# Nanobody interface with a Gemmiger helix-turn-helix regulator

The target is a helix-turn-helix transcriptional regulator from Gemmiger.

Target sequence: MTKELGQRIRAERTARKMTQEELAERADLHPTYIGQVERGEKSLTIASLEKIVEGLGISFSDLFENLQPPTKPASYAMKCYNIVNSYPEKTQKQFYDVLCAAEKLAK

Starting nanobody, numbered sequentially along the chain: QVQLVETGGGLVQPGGSLRLSCTASGFTFSDYFMTWYRQAPGKQRELVAVIGTSDGRSNYTDSVRGRFTISRDNTKNMVYLQMNSLKPEDTAVYYCNVVGNGSWGQGTQVTVSS

A model of the two together, with the target as the first chain:
Amino acid sequence: MTKELGQRIRAERTARKMTQEELAERADLHPTYIGQVERGEKSLTIASLEKIVEGLGISFSDLFENLQPPTKPASYAMKCYNIVNSYPEKTQKQFYDVLCAAEKLAK
Amino acid sequence: QVQLVETGGGLVQPGGSLRLSCTASGFTFSDYFMTWYRQAPGKQRELVAVIGTSDGRSNYTDSVRGRFTISRDNTKNMVYLQMNSLKPEDTAVYYCNVVGNGSWGQGTQVTVSS
């Protein structure tokens, strides 16, 4: 799993035409550590990652959002939950009573 | 295979608090960064918080810094998000994930409304 993050760091660095040594200098880390992280040979810490993203000139969030897959739509069950949950409990019970009635009709 | 189950969402008034939980399985939990994301209606999913493995440090998106706290319990394979001083703009479906995983759970809805 850290290998994927290391590969992303390498991609961001090379896109900016930085050497590992240049990134290490900007991040206040050793060049050997940068190389090891990019190859997945060392585990990242949050502290080191904060330094690396600052050195790259990107936000912490930018790095992680590039790793996420396409958004999956919520199921209808979750959509129903979200609607009901947005109301006070008295109204929630009213929705529940309607659902129970509909369930009998759909059988 | 990786399984992630989010719980603890609900309806809360502005200024209120909620604690979200995430149960994780299918990987060596203690070896990985864990994350919380959220997705508001009509918006893209955004990072909320990340927690590291060895240094005990966390990072947050600016809009929640100082209000939200991510934590983990490696003995239970659990990740938590303590959300304080909730605002209407925090309304979203919240998802946990492990870094590098391409699949998402169902999420848990948080609704902040008066």

All structures and binding effects here are model predictions, and experiments could show something different.

## CDR2 and the surface around target I46 and F60

Trial 1 makes Y32I in CDR1 and N59Y in CDR2, and the pair is predicted to improve binding. I32 rests against target M1, as the tyrosine did. Y59 keeps the asparagine's contact with target F60 but gives up its hydrogen bond to target E50. Elsewhere, binder F33 reaches target F64, binder Y37 meets target E65, and binder Q39 hydrogen-bonds to target T71. A ring may suit the neighboring phenylalanine, although neither mutation is tested alone. Both enter the parent sequence, the best design so far and the basis for the next trial.

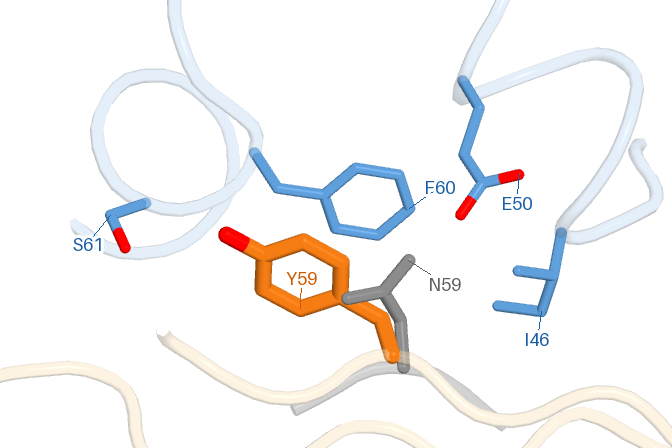
N59Y near target I46, E50, F60 and S61, with the old side chain gray, the new one orange and target residues blue. Throughout, dashed lines are the polar contacts of just the one model drawn; a bond that most other predictions lack is treated as absent in the text.

Trial 2 combines G52L and Y59N in CDR2, for a large predicted loss. In the parent sequence, G52 only grazes target I46, while Y59 lies against target F60. The variant cannot be placed reliably, so its contacts are unknown. Leucine may fit the loop poorly, and asparagine offers less nonpolar surface than tyrosine. Neither is kept.

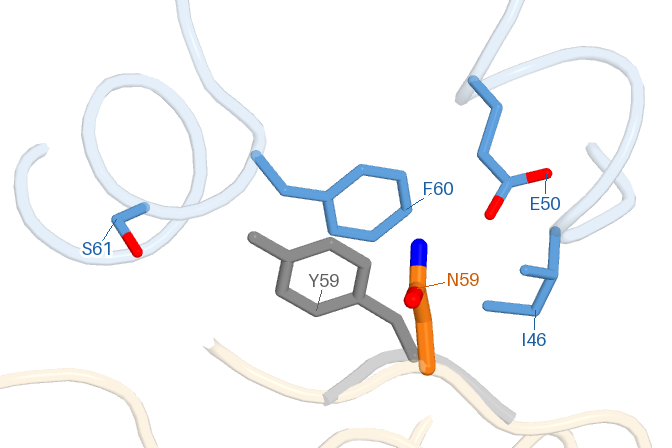
Y59N beside target E50 and F60, with the variant overlaid on the earlier design's pose.

Trial 3 pairs Y59N with another CDR2 mutation, D55N, and predicted binding is reduced. Binder D55 sits against target T45 and hydrogen-bonds to the backbone of target I46 and A47, at the start of a helix. Aspartate suits such a site because its charged oxygens can accept bonds from exposed backbone NH groups. Neutral asparagine may do this less well, though there is no dependable pose to check. The parent sequence stands.

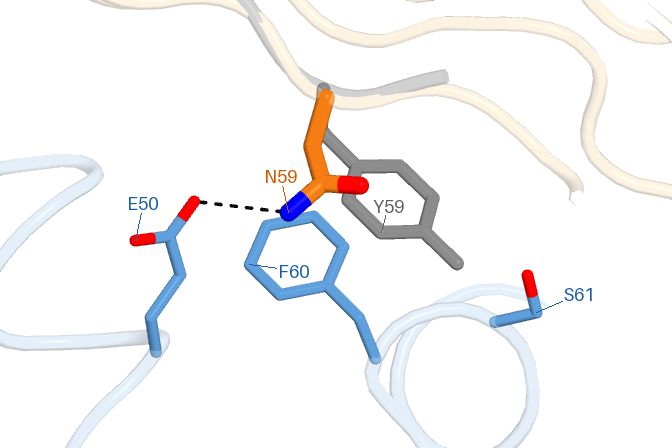
Y59N with target E50, F60 and S61.

In trial 4, Y59R and the CDR3 mutation S103V are predicted to impair binding. Arginine replaces the ring next to target F60 with a flexible, charged chain, and valine replaces a serine that just brushes target P69. A salt bridge to nearby target E50 is conceivable, but the variant's placement is too uncertain to show one. Both mutations are dropped.

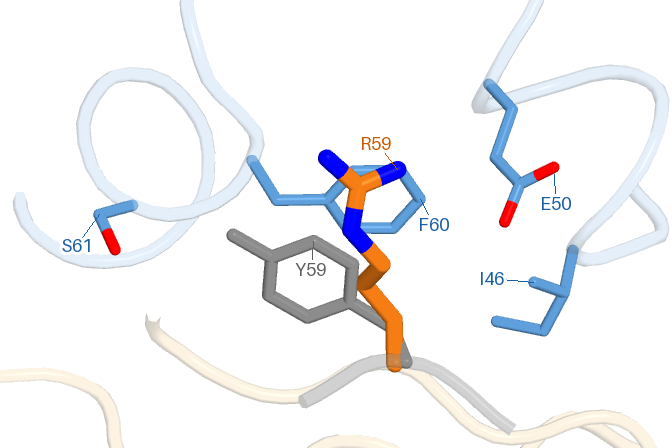
Y59R among target I46, E50, F60 and S61.

Trial 5, D55N with Y59V, gives a predicted loss. Valine is nonpolar but may be too short to cover target F60, and the charge facing the backbone of target I46 and A47 is again removed. With no trustworthy pose, either explanation remains possible. The parent sequence is unchanged.

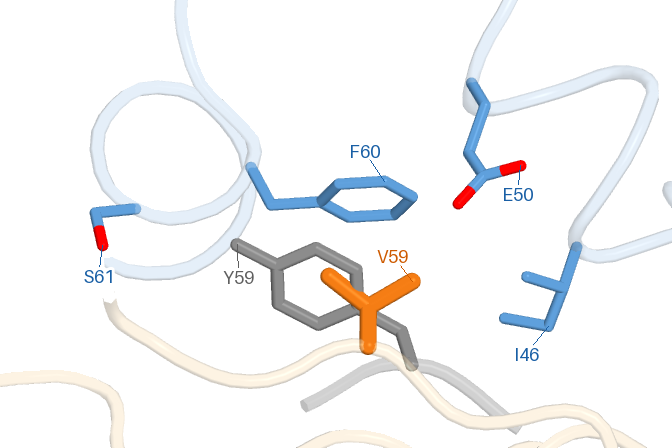
Y59V alongside target I46, E50, F60 and S61.

Trial 6 introduces V50A and D55Y in CDR2, which are predicted to diminish binding sharply. Binder V50 contacts the hydrophobic target residues I46 and F64, so trimming it could leave a gap. Tyrosine at binder position 55 is bulky and unlikely to reproduce aspartate's backbone bonds. These are inferences from the parent sequence, since the variant has no well-defined pose. It is set aside.

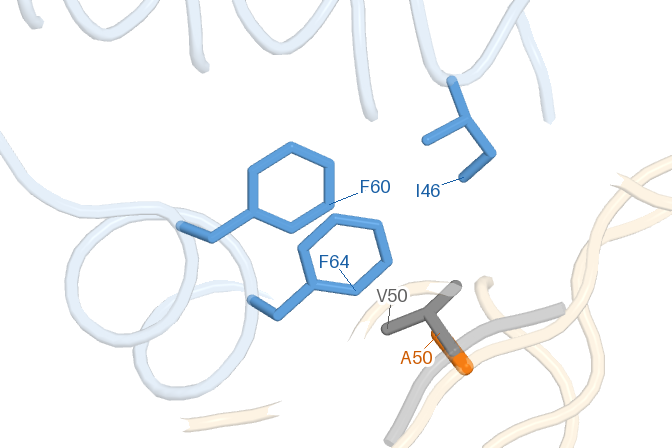
V50A near target I46, F60 and F64, with the variant superimposed on the earlier design's pose.

Trial 7 makes Y59H and S103A, for a predicted gain. H59 lies against target F60 as tyrosine did, and A103 stays at the fringe of target P69, so the contacts do not explain the difference. Histidine's smaller, polar ring may suit a site bordered by both a phenylalanine and a glutamate, but the CDR3 alanine could also contribute. Both join the parent sequence.

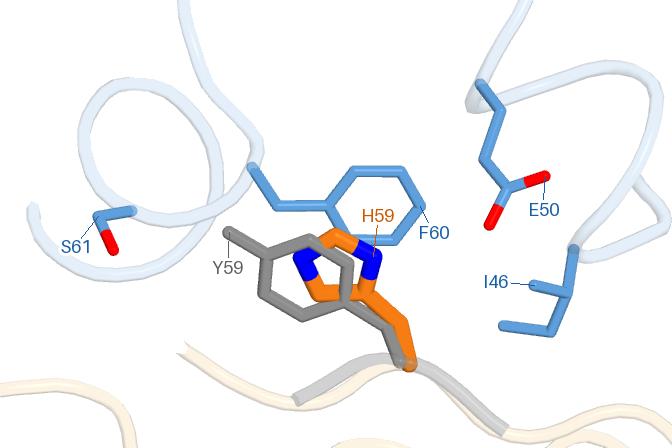
Y59H next to target I46, E50, F60 and S61.

With S58V and H59L, neighbors in CDR2, trial 8 shows greatly reduced predicted binding. Binder S58 has only a glancing contact with target I46, while H59 meets target F60. Both replacements are more hydrophobic, yet no reliable complex emerges. Added hydrophobicity appears insufficient here, and ring shape or loop conformation may matter more. Neither mutation is retained.

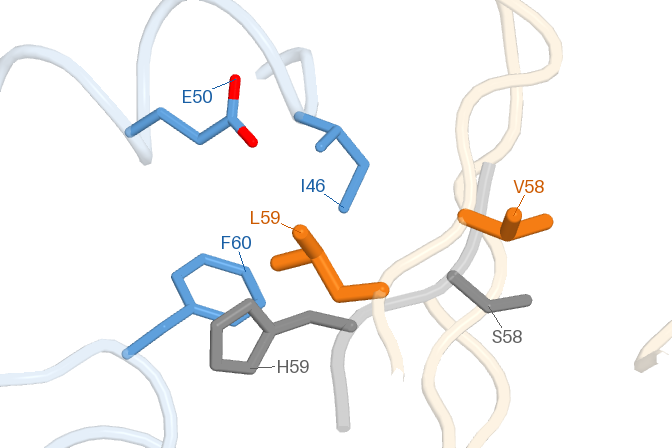
H59L and S58V with target I46, E50 and F60.

Trial 9 combines D55M with H59Y and is predicted to impair binding severely. Methionine lacks the oxygens with which D55 bonds to the backbone of target I46 and A47. Tyrosine has already been accommodated against target F60, which casts more suspicion on D55M, although the variant's own contacts are unresolved. The parent sequence keeps D55 and H59.

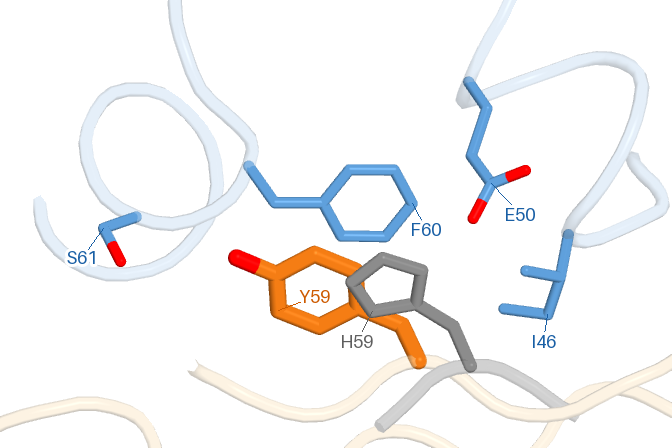
H59Y beside target I46, E50, F60 and S61.

In trial 10, D55T and H59L bring a large predicted loss. Threonine can form hydrogen bonds, but it is uncharged and has less reach than aspartate toward the backbone of target I46 and A47. Leucine again removes the ring beside target F60. No credible pose is available to distinguish these effects, and both mutations are discarded.

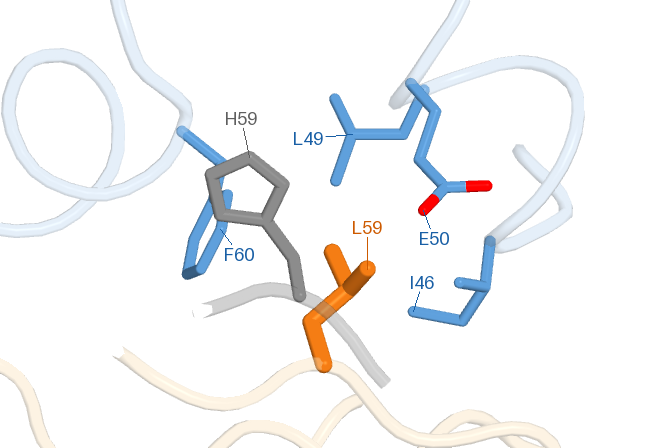
H59L near target I46, L49, E50 and F60.

## The loops facing the target's N-terminus and F64

Trial 11 makes G52Q in CDR2 and G100P in CDR3, and predicted binding is essentially unchanged. Both glycines make only marginal contact. Q52 now hydrogen-bonds to the backbone of target L44 and I46, and P100 rests on target E4. Binder H59 and N97 also gain hydrogen bonds to target E50 and Q68, respectively. However, binder F33 leaves target F64, and binder D55 loses its contact with target T45 and its bond to target I46. The new interactions seem to offset the lost ones, and the parent sequence stays as it is.

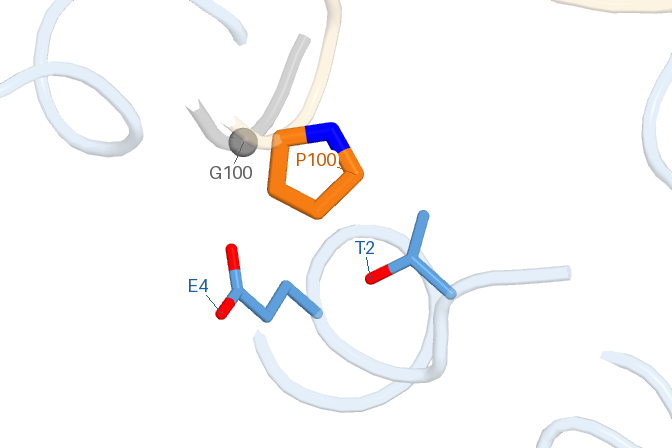
G100P with target T2 and E4.

Trial 12 places F29D and T35P in CDR1, and together they are predicted to boost binding. F29 has no consistent target contact, whereas D29 touches target M1. P35 meets target F64 as threonine did, but with a nonpolar ring that may better match the aromatic surface. Binder D31 gains a hydrogen bond to target S43, binder S54 bonds to the backbone of target L44, and binder V50 reaches target F60, while binder Y37 leaves target E65. Such scattered changes suggest a subtle reseating of the loops, which cannot be assigned to either mutation. Both are carried forward.

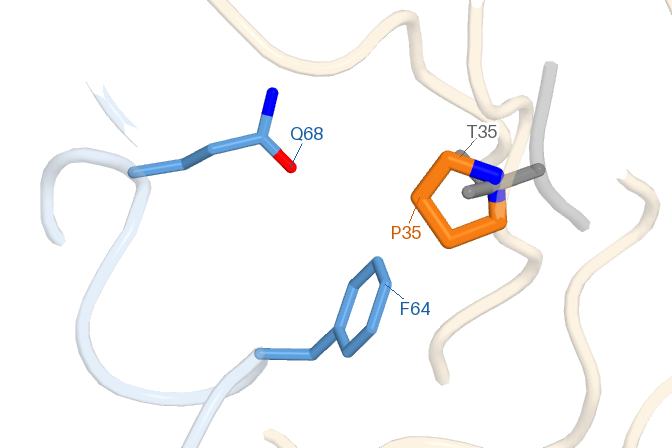
T35P beside target F64 and Q68.

Trial 13 joins H59Y to V99I in CDR3, and the result is a predicted loss. Y59 contacts target E50 as well as F60, and I99 retains valine's partners, target F64 and L67. Meanwhile, binder D29 separates from target M1, and binder V50 from target F60. The larger side chains may hold other parts of the nanobody away from the target. Neither is adopted.

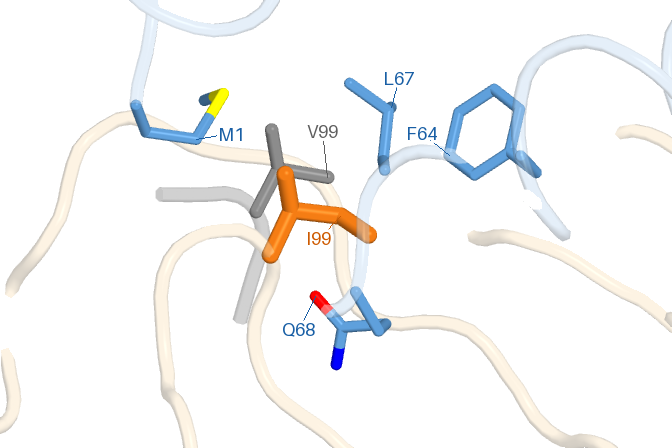
V99I among target M1, F64, L67 and Q68.

For trial 14, F33I in CDR1 and V50Y in CDR2 are predicted to diminish binding greatly. Binder F33 nestles among target L5, L44, T45, I46, L49 and F64, and binder V50 fits against target I46, F60 and F64. Isoleucine may underfill the first site while tyrosine crowds the second, though the variant cannot be positioned with confidence. The parent sequence is retained.

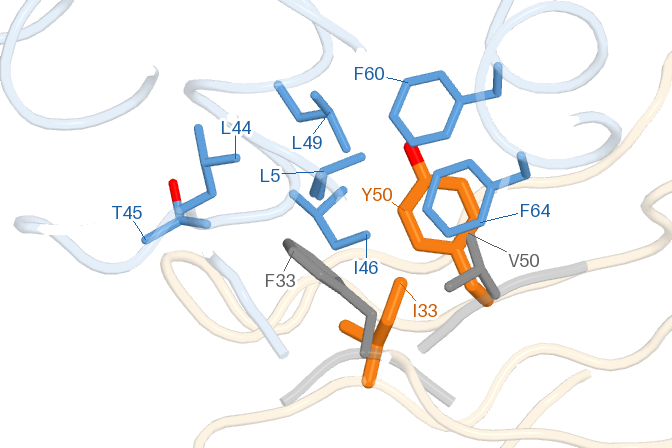
F33I and V50Y near target L5, I46, L49, F60 and F64, with the variant overlaid on the earlier design's pose.

Trial 15 makes D31Y in CDR1 and V99W in CDR3, and predicted binding is reduced. Y31 loses aspartate's hydrogen bond to target S43 and only skims target M1. W99 keeps target F64 and L67 and extends to target M1, E4 and L5. The nanobody shifts: its I32 picks up target T2, but its D29 leaves target M1, and its D55 loses both contact with target I46 and the bond to the target A47 backbone. Tryptophan's wider reach apparently fails to make up for these losses, and the pair is dropped.

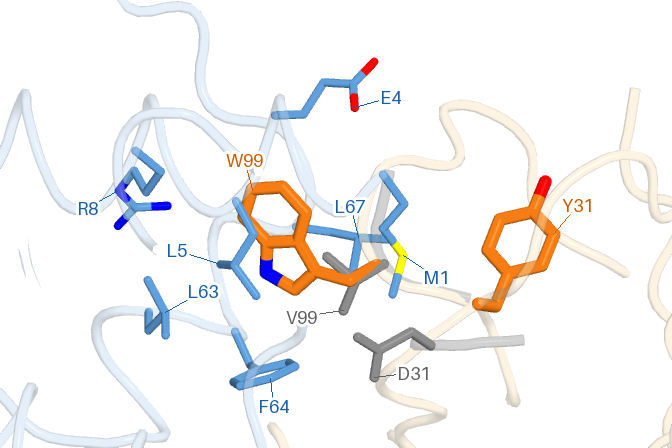
V99W and D31Y with target M1, E4, L5, F64 and L67, with the old binder superimposed on the new pose.

## CDR2 and the CDR3 edge near target P69

Trial 16 combines I51F in CDR2 with G102N in CDR3, giving a predicted gain. F51, like isoleucine, hardly meets target I46. N102 settles against target P69, which glycine only brushed. Binder H59 also gains a hydrogen bond to target E50, and framework Q109 reaches target N82. Asparagine may fill space at the edge while phenylalanine adjusts CDR2 from within, but their effects are not separated. Both are kept.

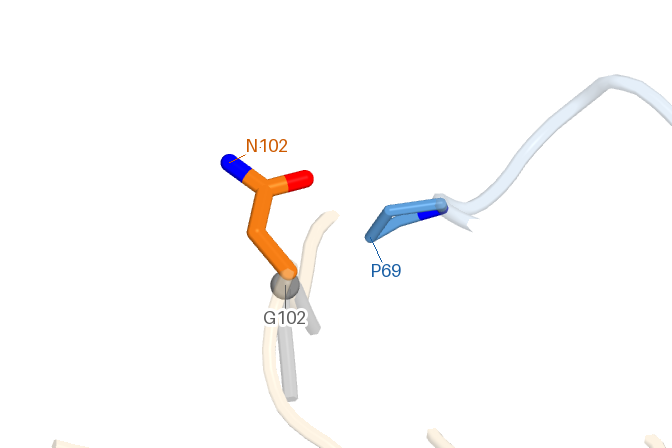
G102N beside target P69.

## The whole interface

The design from trial 16 is the best overall, with a large predicted gain over the start and a moderately confident modelled interface. It carries F29D, Y32I, T35P, I51F, N59H, G102N and S103A.

Final sequence: QVQLVETGGGLVQPGGSLRLSCTASGFTDSDIFMPWYRQAPGKQRELVAVFGTSDGRSHYTDSVRGRFTISRDNTKNMVYLQMNSLKPEDTAVYYCNVVGNNAWGQGTQVTVSS

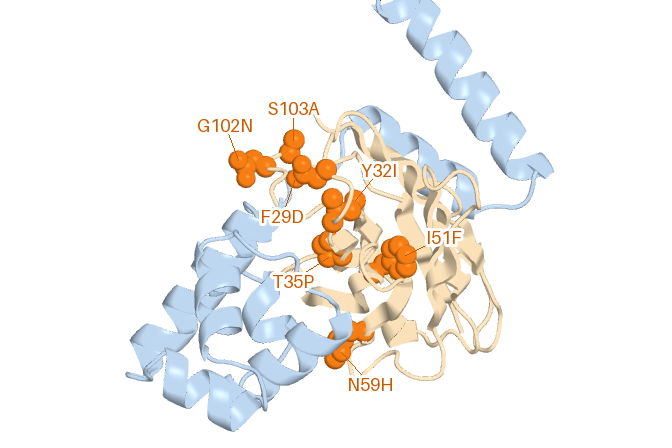
The final complex, with the target pale blue, the binder pale orange and side chains that differ from the start as orange spheres.

The predictions favor a closely fitted hydrophobic center. Binder position 33 supplies an aromatic ring among target L5, L44, I46 and L49, while compact nonpolar residues at binder positions 35, 50 and 99 surround target F64. Variants that enlarge V50 or V99, or shrink F33 or V50, all lose predicted binding, though each carries two mutations.

Around that center, the favored binder residues are aspartate at 55 for the backbone of target I46 and A47, aspartate at 31 for target S43, and histidine at 59 for both target F60 and E50. Binder D29 and I32 flank target M1. CDR3 residues including N102, together with framework Y37, Q39, R45 and W104, line the target loop from Q68 to T71, although those framework positions are untested.

The predictions argue against replacing D55, putting aliphatic side chains at binder position 59, or adding bulk that wins new contacts at the expense of established ones.